The target is a bacterial microcompartment domain-containing protein from a Poribacteria bacterium, possibly represented here by a single domain. The site combines a beta strand with a neighboring helix and the tail that follows it. The binder is a nanobody (VHH).

Target sequence: MPIRVEIINAPTEGTIRRLCRRMRFSDQREREEILSRRWGAVALIQGQVAEIFAAADRAEKAADVVIHEIVGACPQHVVVMAIFGDTAAVQAAVQAALEEGR

Starting nanobody: QVQLVESGGGVVQPGRSLRLSCAASGSSFRILRTGWYRQAPGKQRELVASINTASGATNYADSVKGRFTISRDNSKNTMYLQMNSLKPEDTAVYYCYAIVQIVKSEYYSRIELYWGQGTQVTVSS

Backbone model:
């Protein structure tokens, strides 16, 4: 099953709030960071658990982004990660997530 | 939707050259990164060469540096791999790939990875 990627440029405040309801934060500062910043883009990457965790690690190493898992009912070990950043950073992160071996 | 079509594979003697082509077709897409992987029987797939279309930056596996050259035709969504001084260890199925932005609107797009079907390169006496 291929990794699926949706990009939202200039996401609305409502989109950010809806995503935040599906995330788990270790503290309130982490949540406030997501809600208070004006993000250039958000990428949603979706795939199987092991593949997506490796893809998210590659994304974090490649660009200045903030990544959170989107939690919910998940048949067949499907996971979604949200990648927040400016537009160029999100695009670079997604390319790294999709390309194996680099 | 995007399709990648490979051509140029074949059987050649050691020391000879081949040129692989990968043509991308479809509507409303932009290639962000493209390149070649190869896979020999019983081995893991490995990156051979890639090119970032925005910066023009290239990357090569150590085993092919100085022998292989990746290039693009700016006018034709076509990518090439010039393979010189071929060796028996270059024998593999070569797959082109492209990381592609599918633009849906001003605010929404998808980024997808596409693969070609592969072309066989065999280097033998």

Numbering is sequential along each chain and follows no antibody scheme. All structures and effects on binding are computed predictions, presumably reasonable but never measured.

At the start, binder CDR3 residues Y107, S109 and I111 pair backbone to backbone with N9, I7 and V5 of the target strand. Binder L32, I99 and I111 lie against the helix, while binder R33, R45 and K104 form salt bridges with target E99, E100 and E6, respectively. Each step edits the reference, the best design so far, which changes only when a variant improves on it.

## Step 1: K104Y/L113I

K104Y/L113I against the reference is a tie in predicted binding. In CDR3, tyrosine 104 gives up the lysine's salt bridge and only grazes target E6, while isoleucine 113 rests more fully on target L98 than leucine does. A loss and a gain may be cancelling, and neither edit is kept.

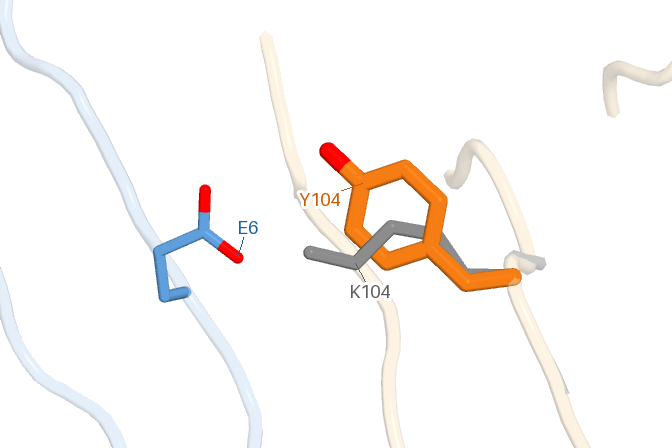
K104Y beside target E6, with the old side chain in gray, the new one in orange and the target in blue. Only one of the repeated predictions is pictured each time, with dashes for its possible hydrogen bonds; the discussion ignores those that don't recur across predictions.

## Step 2: L32N/Y97H

The binder is altered by L32N/Y97H, and its predicted grip loosens. In CDR1, asparagine 32 keeps contact with target Q95 but lets go of Q91. In CDR3, histidine 97 loses the tyrosine's hydrogen bond and packing with target E99, perhaps for lack of reach. New hydrogen bonds elsewhere, to target Q91 and N9, do not make up the difference.

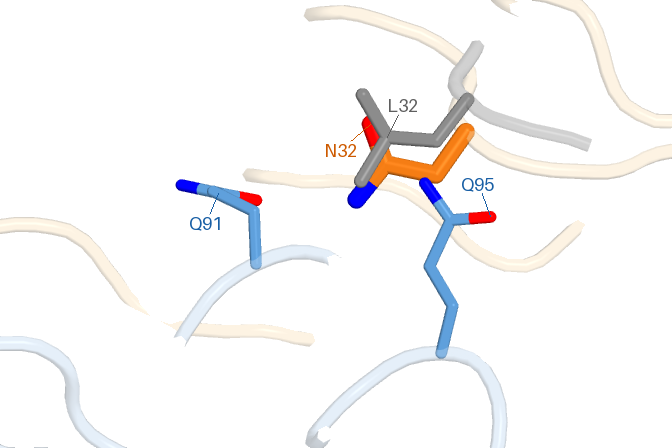
L32N next to target Q91 and Q95.

## Step 3: R110K/I111N

Modeled here is R110K/I111N, which appears to impair binding severely. In the reference, binder R110 lies against target E6, and I111 sits among target V5, I7, V94 and L98. The variant cannot be placed reliably, so its contacts are unknown. A polar amide plausibly suits that hydrophobic patch poorly, though the two edits are not separated.

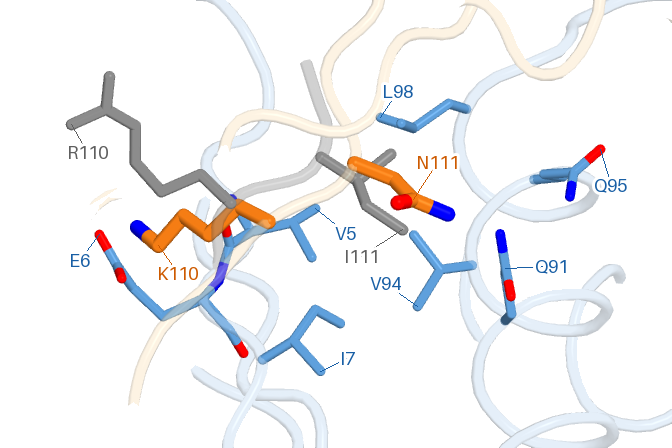
R110K/I111N laid onto the reference pose, with target V5, E6, I7, V94 and L98 among the residues drawn.

## Step 4: R33M/R110D

With R33M/R110D in place, predicted binding falls sharply, and no trustworthy pose emerges. Methionine cannot keep the salt bridge from CDR1 to target E99, and aspartate would put a negative charge where arginine touches target E6. Removing two positive charges beside acidic residues is a likely cause.

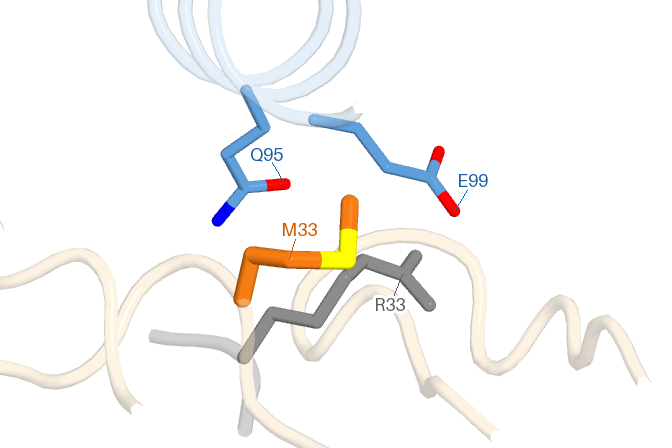
R33M with target Q95 and E99.

## Step 5: Y107F/Y108R

Y107F/Y108R against the reference gives a large predicted advantage to the reference. Phenylalanine 107 preserves the backbone bond to target N9 and the packing on A10. Arginine 108 abandons target I8 for a salt bridge with E6, while binder K104 loses its own bridge to that glutamate. The contacts suggest that packing is sacrificed merely to swap one salt bridge for another.

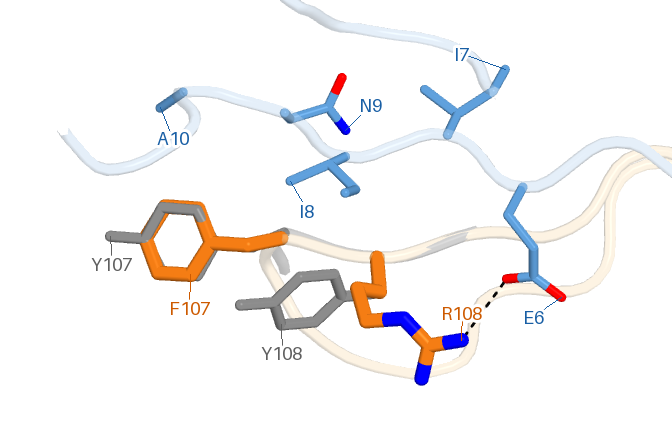
Y107F/Y108R along target residues E6 to A10.

## Step 6: F29P/S109Y

The edits F29P/S109Y leave the predicted grip about as it is. Position 29 in CDR1 has no lasting target contact in either form. Tyrosine 109 keeps the backbone bond to target I7 and adds packing on I7 and N9, but binder I111 loses its bond and packing with target V5, which may offset the gain.

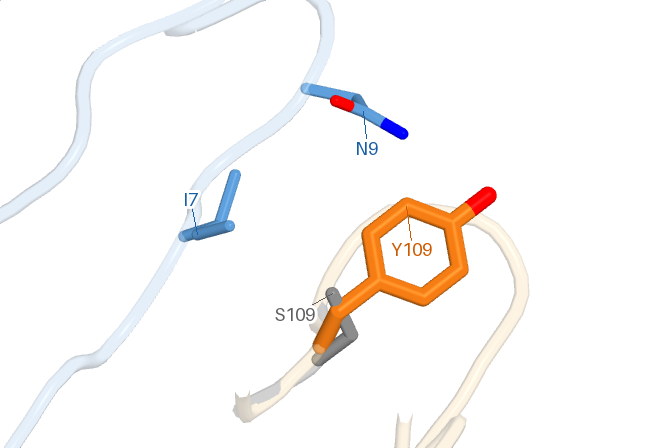
S109Y beside target I7 and N9.

## Step 7: I99Q/R110H

Modeling I99Q/R110H suggests essentially unaffected binding. Glutamine 99 still touches target L98 and trades packing on Q95 and E99 for a hydrogen bond to the E99 backbone. Histidine 110 lies against target E6 as arginine does. Binder Y97 loses target E99 while binder R33 gains a salt bridge to E100, so the contacts seem to rearrange without net benefit.

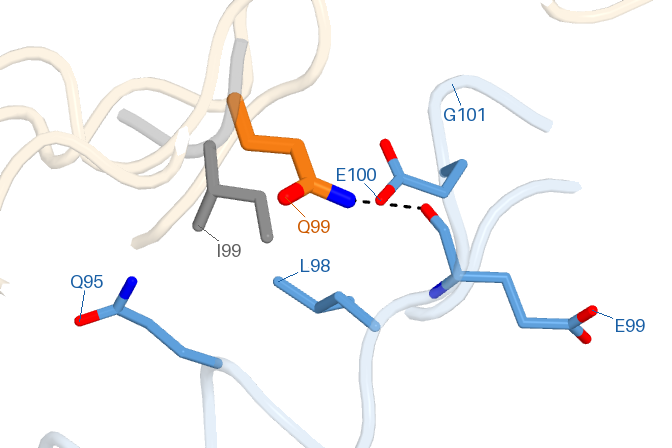
I99Q with target Q95 and L98 to G101.

## Step 8: S109R/E112Q

With S109R/E112Q, predicted binding falls. Arginine 109 retains the backbone bond to target I7, packs against that residue and hydrogen bonds to target Q91. Glutamine 112 loses only a faint contact with target L98, and binder R110 shifts from packing to a salt bridge with E6. These mostly favorable contacts do not explain the decline.

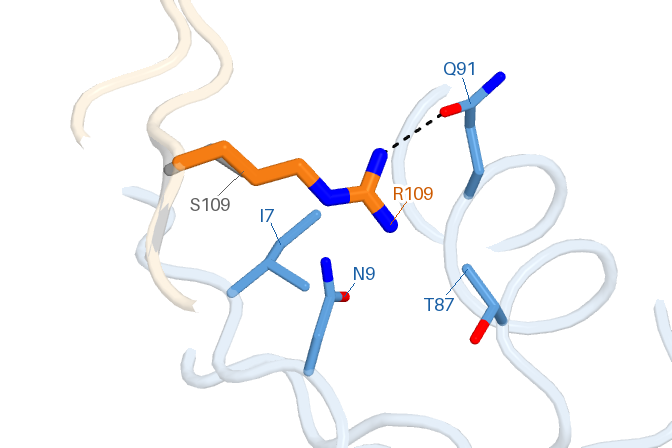
S109R among target I7, N9, T87 and Q91.

## Step 9: K104R/I111M

K104R/I111M against the reference gives the predicted advantage to the variant, which becomes the new reference. Arginine 104 preserves the salt bridge with target E6. Methionine 111 loses the backbone bond to target V5, but still packs against V5, I7, V94 and L98 and now reaches Q91 and Q95. Its longer, flexible chain may fit better between strand and helix, although the arginine could also contribute.

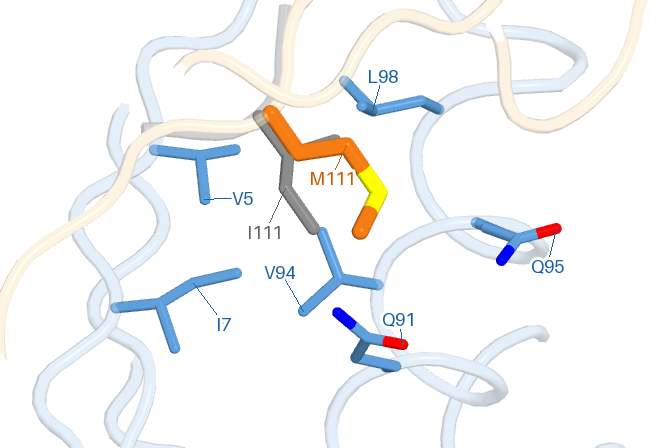
I111M amid target V5, I7, Q91, V94, Q95 and L98.

## Step 10: F29T/R110S/L113K

The binder takes on F29T/R110S/L113K, and its predicted grip tightens, so all three edits carry forward. Threonine 29 stays clear of the target, and serine 110 gives up packing on target E6, only brushing V5. Where leucine 113 scarcely meets target L98, lysine hydrogen bonds to its backbone. An amine suits the exposed carbonyls at a helix end, a plausible but unisolated source of the gain.

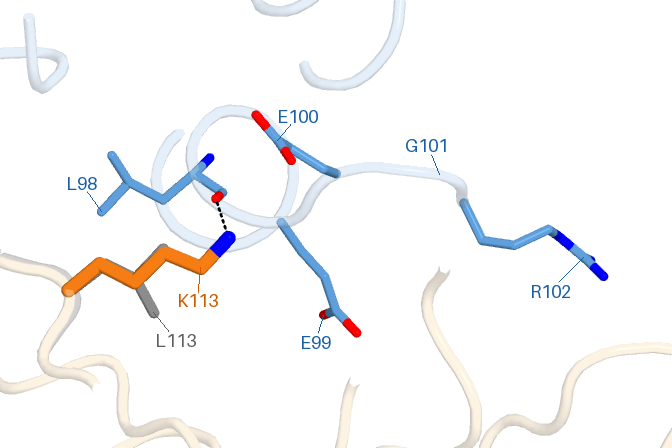
L113K near target residues L98 to R102.

## Step 11: T53V/S109Y

The modeled pair T53V/S109Y appears to leave binding about the same and is not kept. Position 53 in CDR2 stays out of steady contact. Tyrosine 109 again adds packing on target I7 and N9, and binder S110 gains a bond to the target V5 backbone. Possibly offsetting this, binder M111 loses target L98 and binder E106 loses a bond to N9.

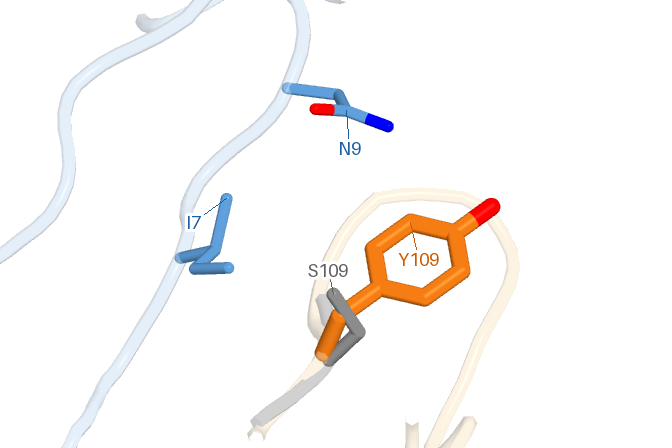
S109Y with target I7 and N9.

## Step 12: R33S/Q101K

With R33S/Q101K in place, predicted binding rises, and this variant becomes the reference. Serine 33 replaces the salt bridge to target E99 with a hydrogen bond. In CDR3, lysine 101 turns a marginal contact with target Q91 into a hydrogen bond, and binder L32 also settles against Q91. Better engagement of the helix may outweigh the lost bridge and the loss of binder Y97's packing on E99.

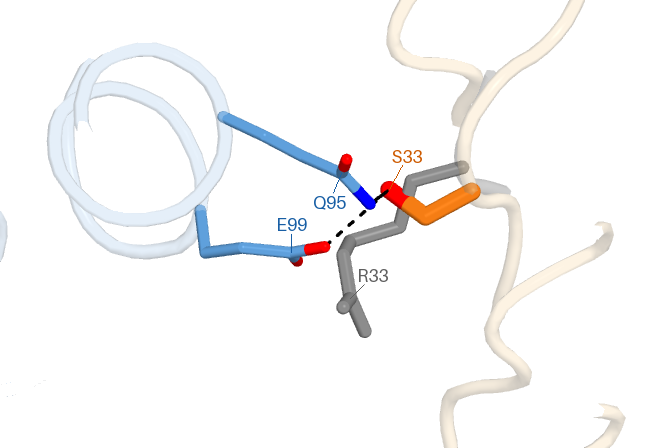
R33S beside target Q95 and E99.

## Step 13: I99R/Y108K/S110L

Set against I99R/Y108K/S110L, the reference has a large advantage in predicted binding. The variant has no dependable pose. In the reference, binder I99 rests on target L98 and E99, Y108 covers target I8, and S110 hardly meets the target. Placing charges at two packing positions probably hurts, though the leucine cannot be excluded.

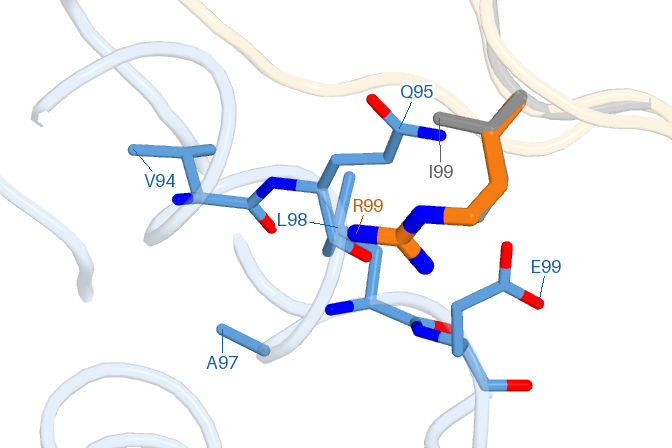
I99R laid onto the reference pose, near target V94, Q95, A97, L98 and E99.

## Step 14: Y108V/S109A

Changing the binder by Y108V/S109A loosens its predicted hold. Valine 108 loses the tyrosine's packing on target I8 and only skims E6, I7 and N9. Alanine 109 keeps the backbone bond to target I7, which needs no serine hydroxyl. The missing aromatic ring is therefore the likelier cause.

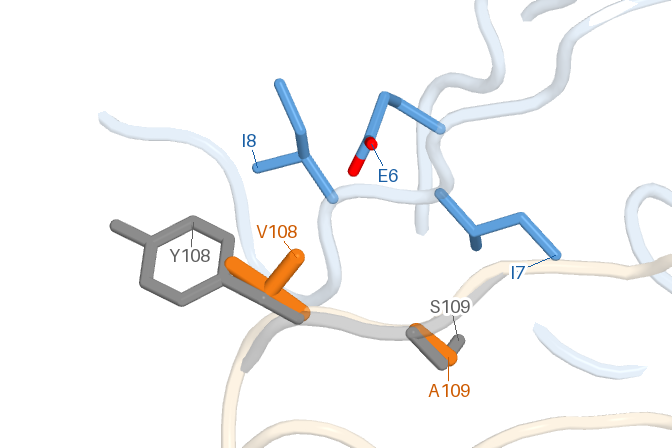
Y108V/S109A along target E6, I7 and I8.

## Step 15: Y97K/M111Q

Modeled next is Y97K/M111Q, which appears to weaken binding greatly. Lysine 97 loses the hydrogen bond to target E99. Glutamine 111 bonds to target Q91 and the V5 backbone and touches I7 and V94, but lacks methionine's packing on V5, Q95 and L98. Binder Y37 and K113 also lose bonds to the helix backbone. The new polar contacts seem a poor exchange, though either edit could dominate.

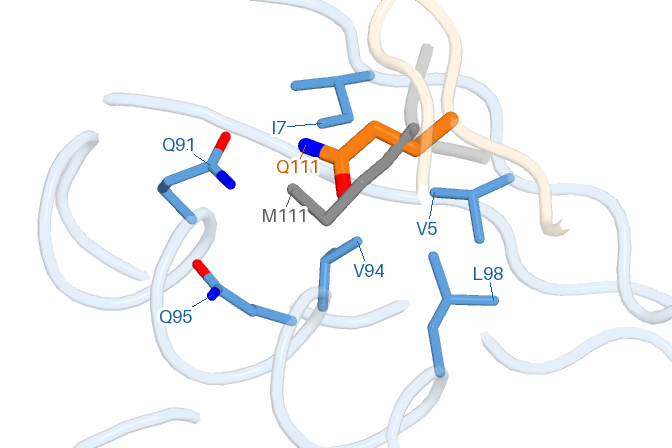
M111Q amid target V5, I7, Q91, V94, Q95 and L98.

## Step 16: K101F/S110I

With K101F/S110I, predicted binding stays level, and the reference stands. Phenylalanine 101 exchanges the hydrogen bond to target Q91 for packing on I7 and Q91, while binder R30 picks up a bond to Q91. Isoleucine 110 only brushes target V5 and E6. Binder R45 comes close to the like-charged target R102, which may cancel any gain.

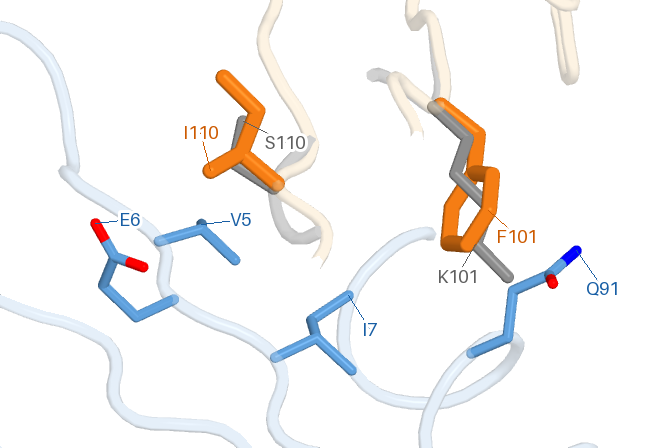
K101F/S110I with target V5, E6, I7 and Q91.

## Step 17: S33K/Y107V/S109D

S33K/Y107V/S109D against the reference leaves the reference far ahead in predicted binding. Lysine 33 forms a salt bridge with target E99. Valine 107 keeps the backbone pairing with target N9 but loses packing on A10, and aspartate 109 stays paired with target I7 while adding a bond to N9. The contacts do not readily explain so large a drop; the lost ring and the cost of partly burying a carboxylate are candidates.

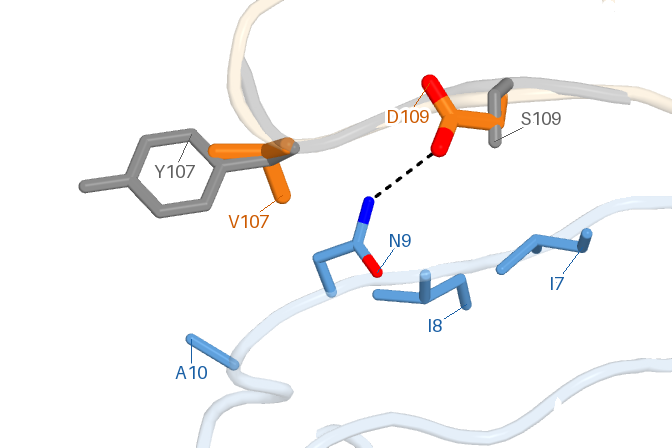
Y107V/S109D along target residues I7 to A10.

## The resulting design

The best design is the variant from step 12, carrying F29T/R33S/Q101K/K104R/R110S/I111M/L113K. It is predicted to bind far better than the starting nanobody, and its interface is modeled with confidence.

Final nanobody: QVQLVESGGGVVQPGRSLRLSCAASGSSTRILSTGWYRQAPGKQRELVASINTASGATNYADSVKGRFTISRDNSKNTMYLQMNSLKPEDTAVYYCYAIVKIVRSEYYSSMEKYWGQGTQVTVSS

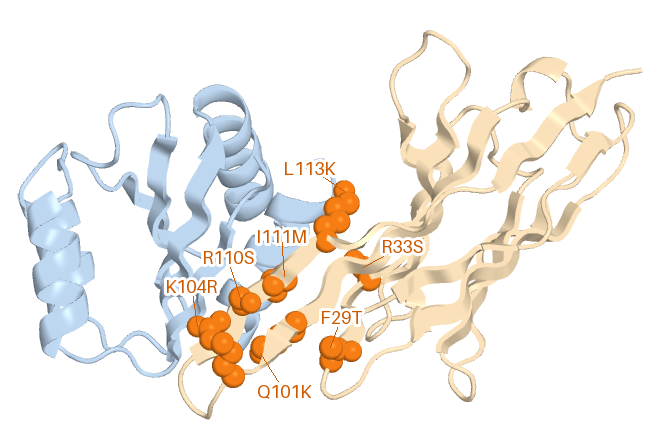
The final complex, with the target in pale blue, the binder in pale orange and side chains that differ from the start as orange spheres.

## What the predictions favor

The predictions favor a CDR3 that pairs with the target strand through the backbone of binder positions 107 and 109, with aromatic rings at 107 and 108 covering target A10 and I8. Binder 111 is best served by a hydrophobic chain between strand and helix, methionine in the best design. Binder I99 covers target L98, although a variant with glutamine there ties.

Around this core, the favored binder places arginine 104 by target E6, lysine 113 by the backbone at the helix end, L32 and K101 by target Q91, and S33, Y37 and Y97 within hydrogen bonding reach of target E99. Binder positions 29, 101 and 110 appear to accept varied side chains, and tyrosine at 109 brings no evident gain over serine.

Because the edits all come in groups, the warnings are inferences. The predictions argue against polar amides at binder 111, small or charged replacements for the rings at 107 and 108, charged residues at 109 and the loss of Y97, even when the variant offers new hydrogen bonds or salt bridges in return.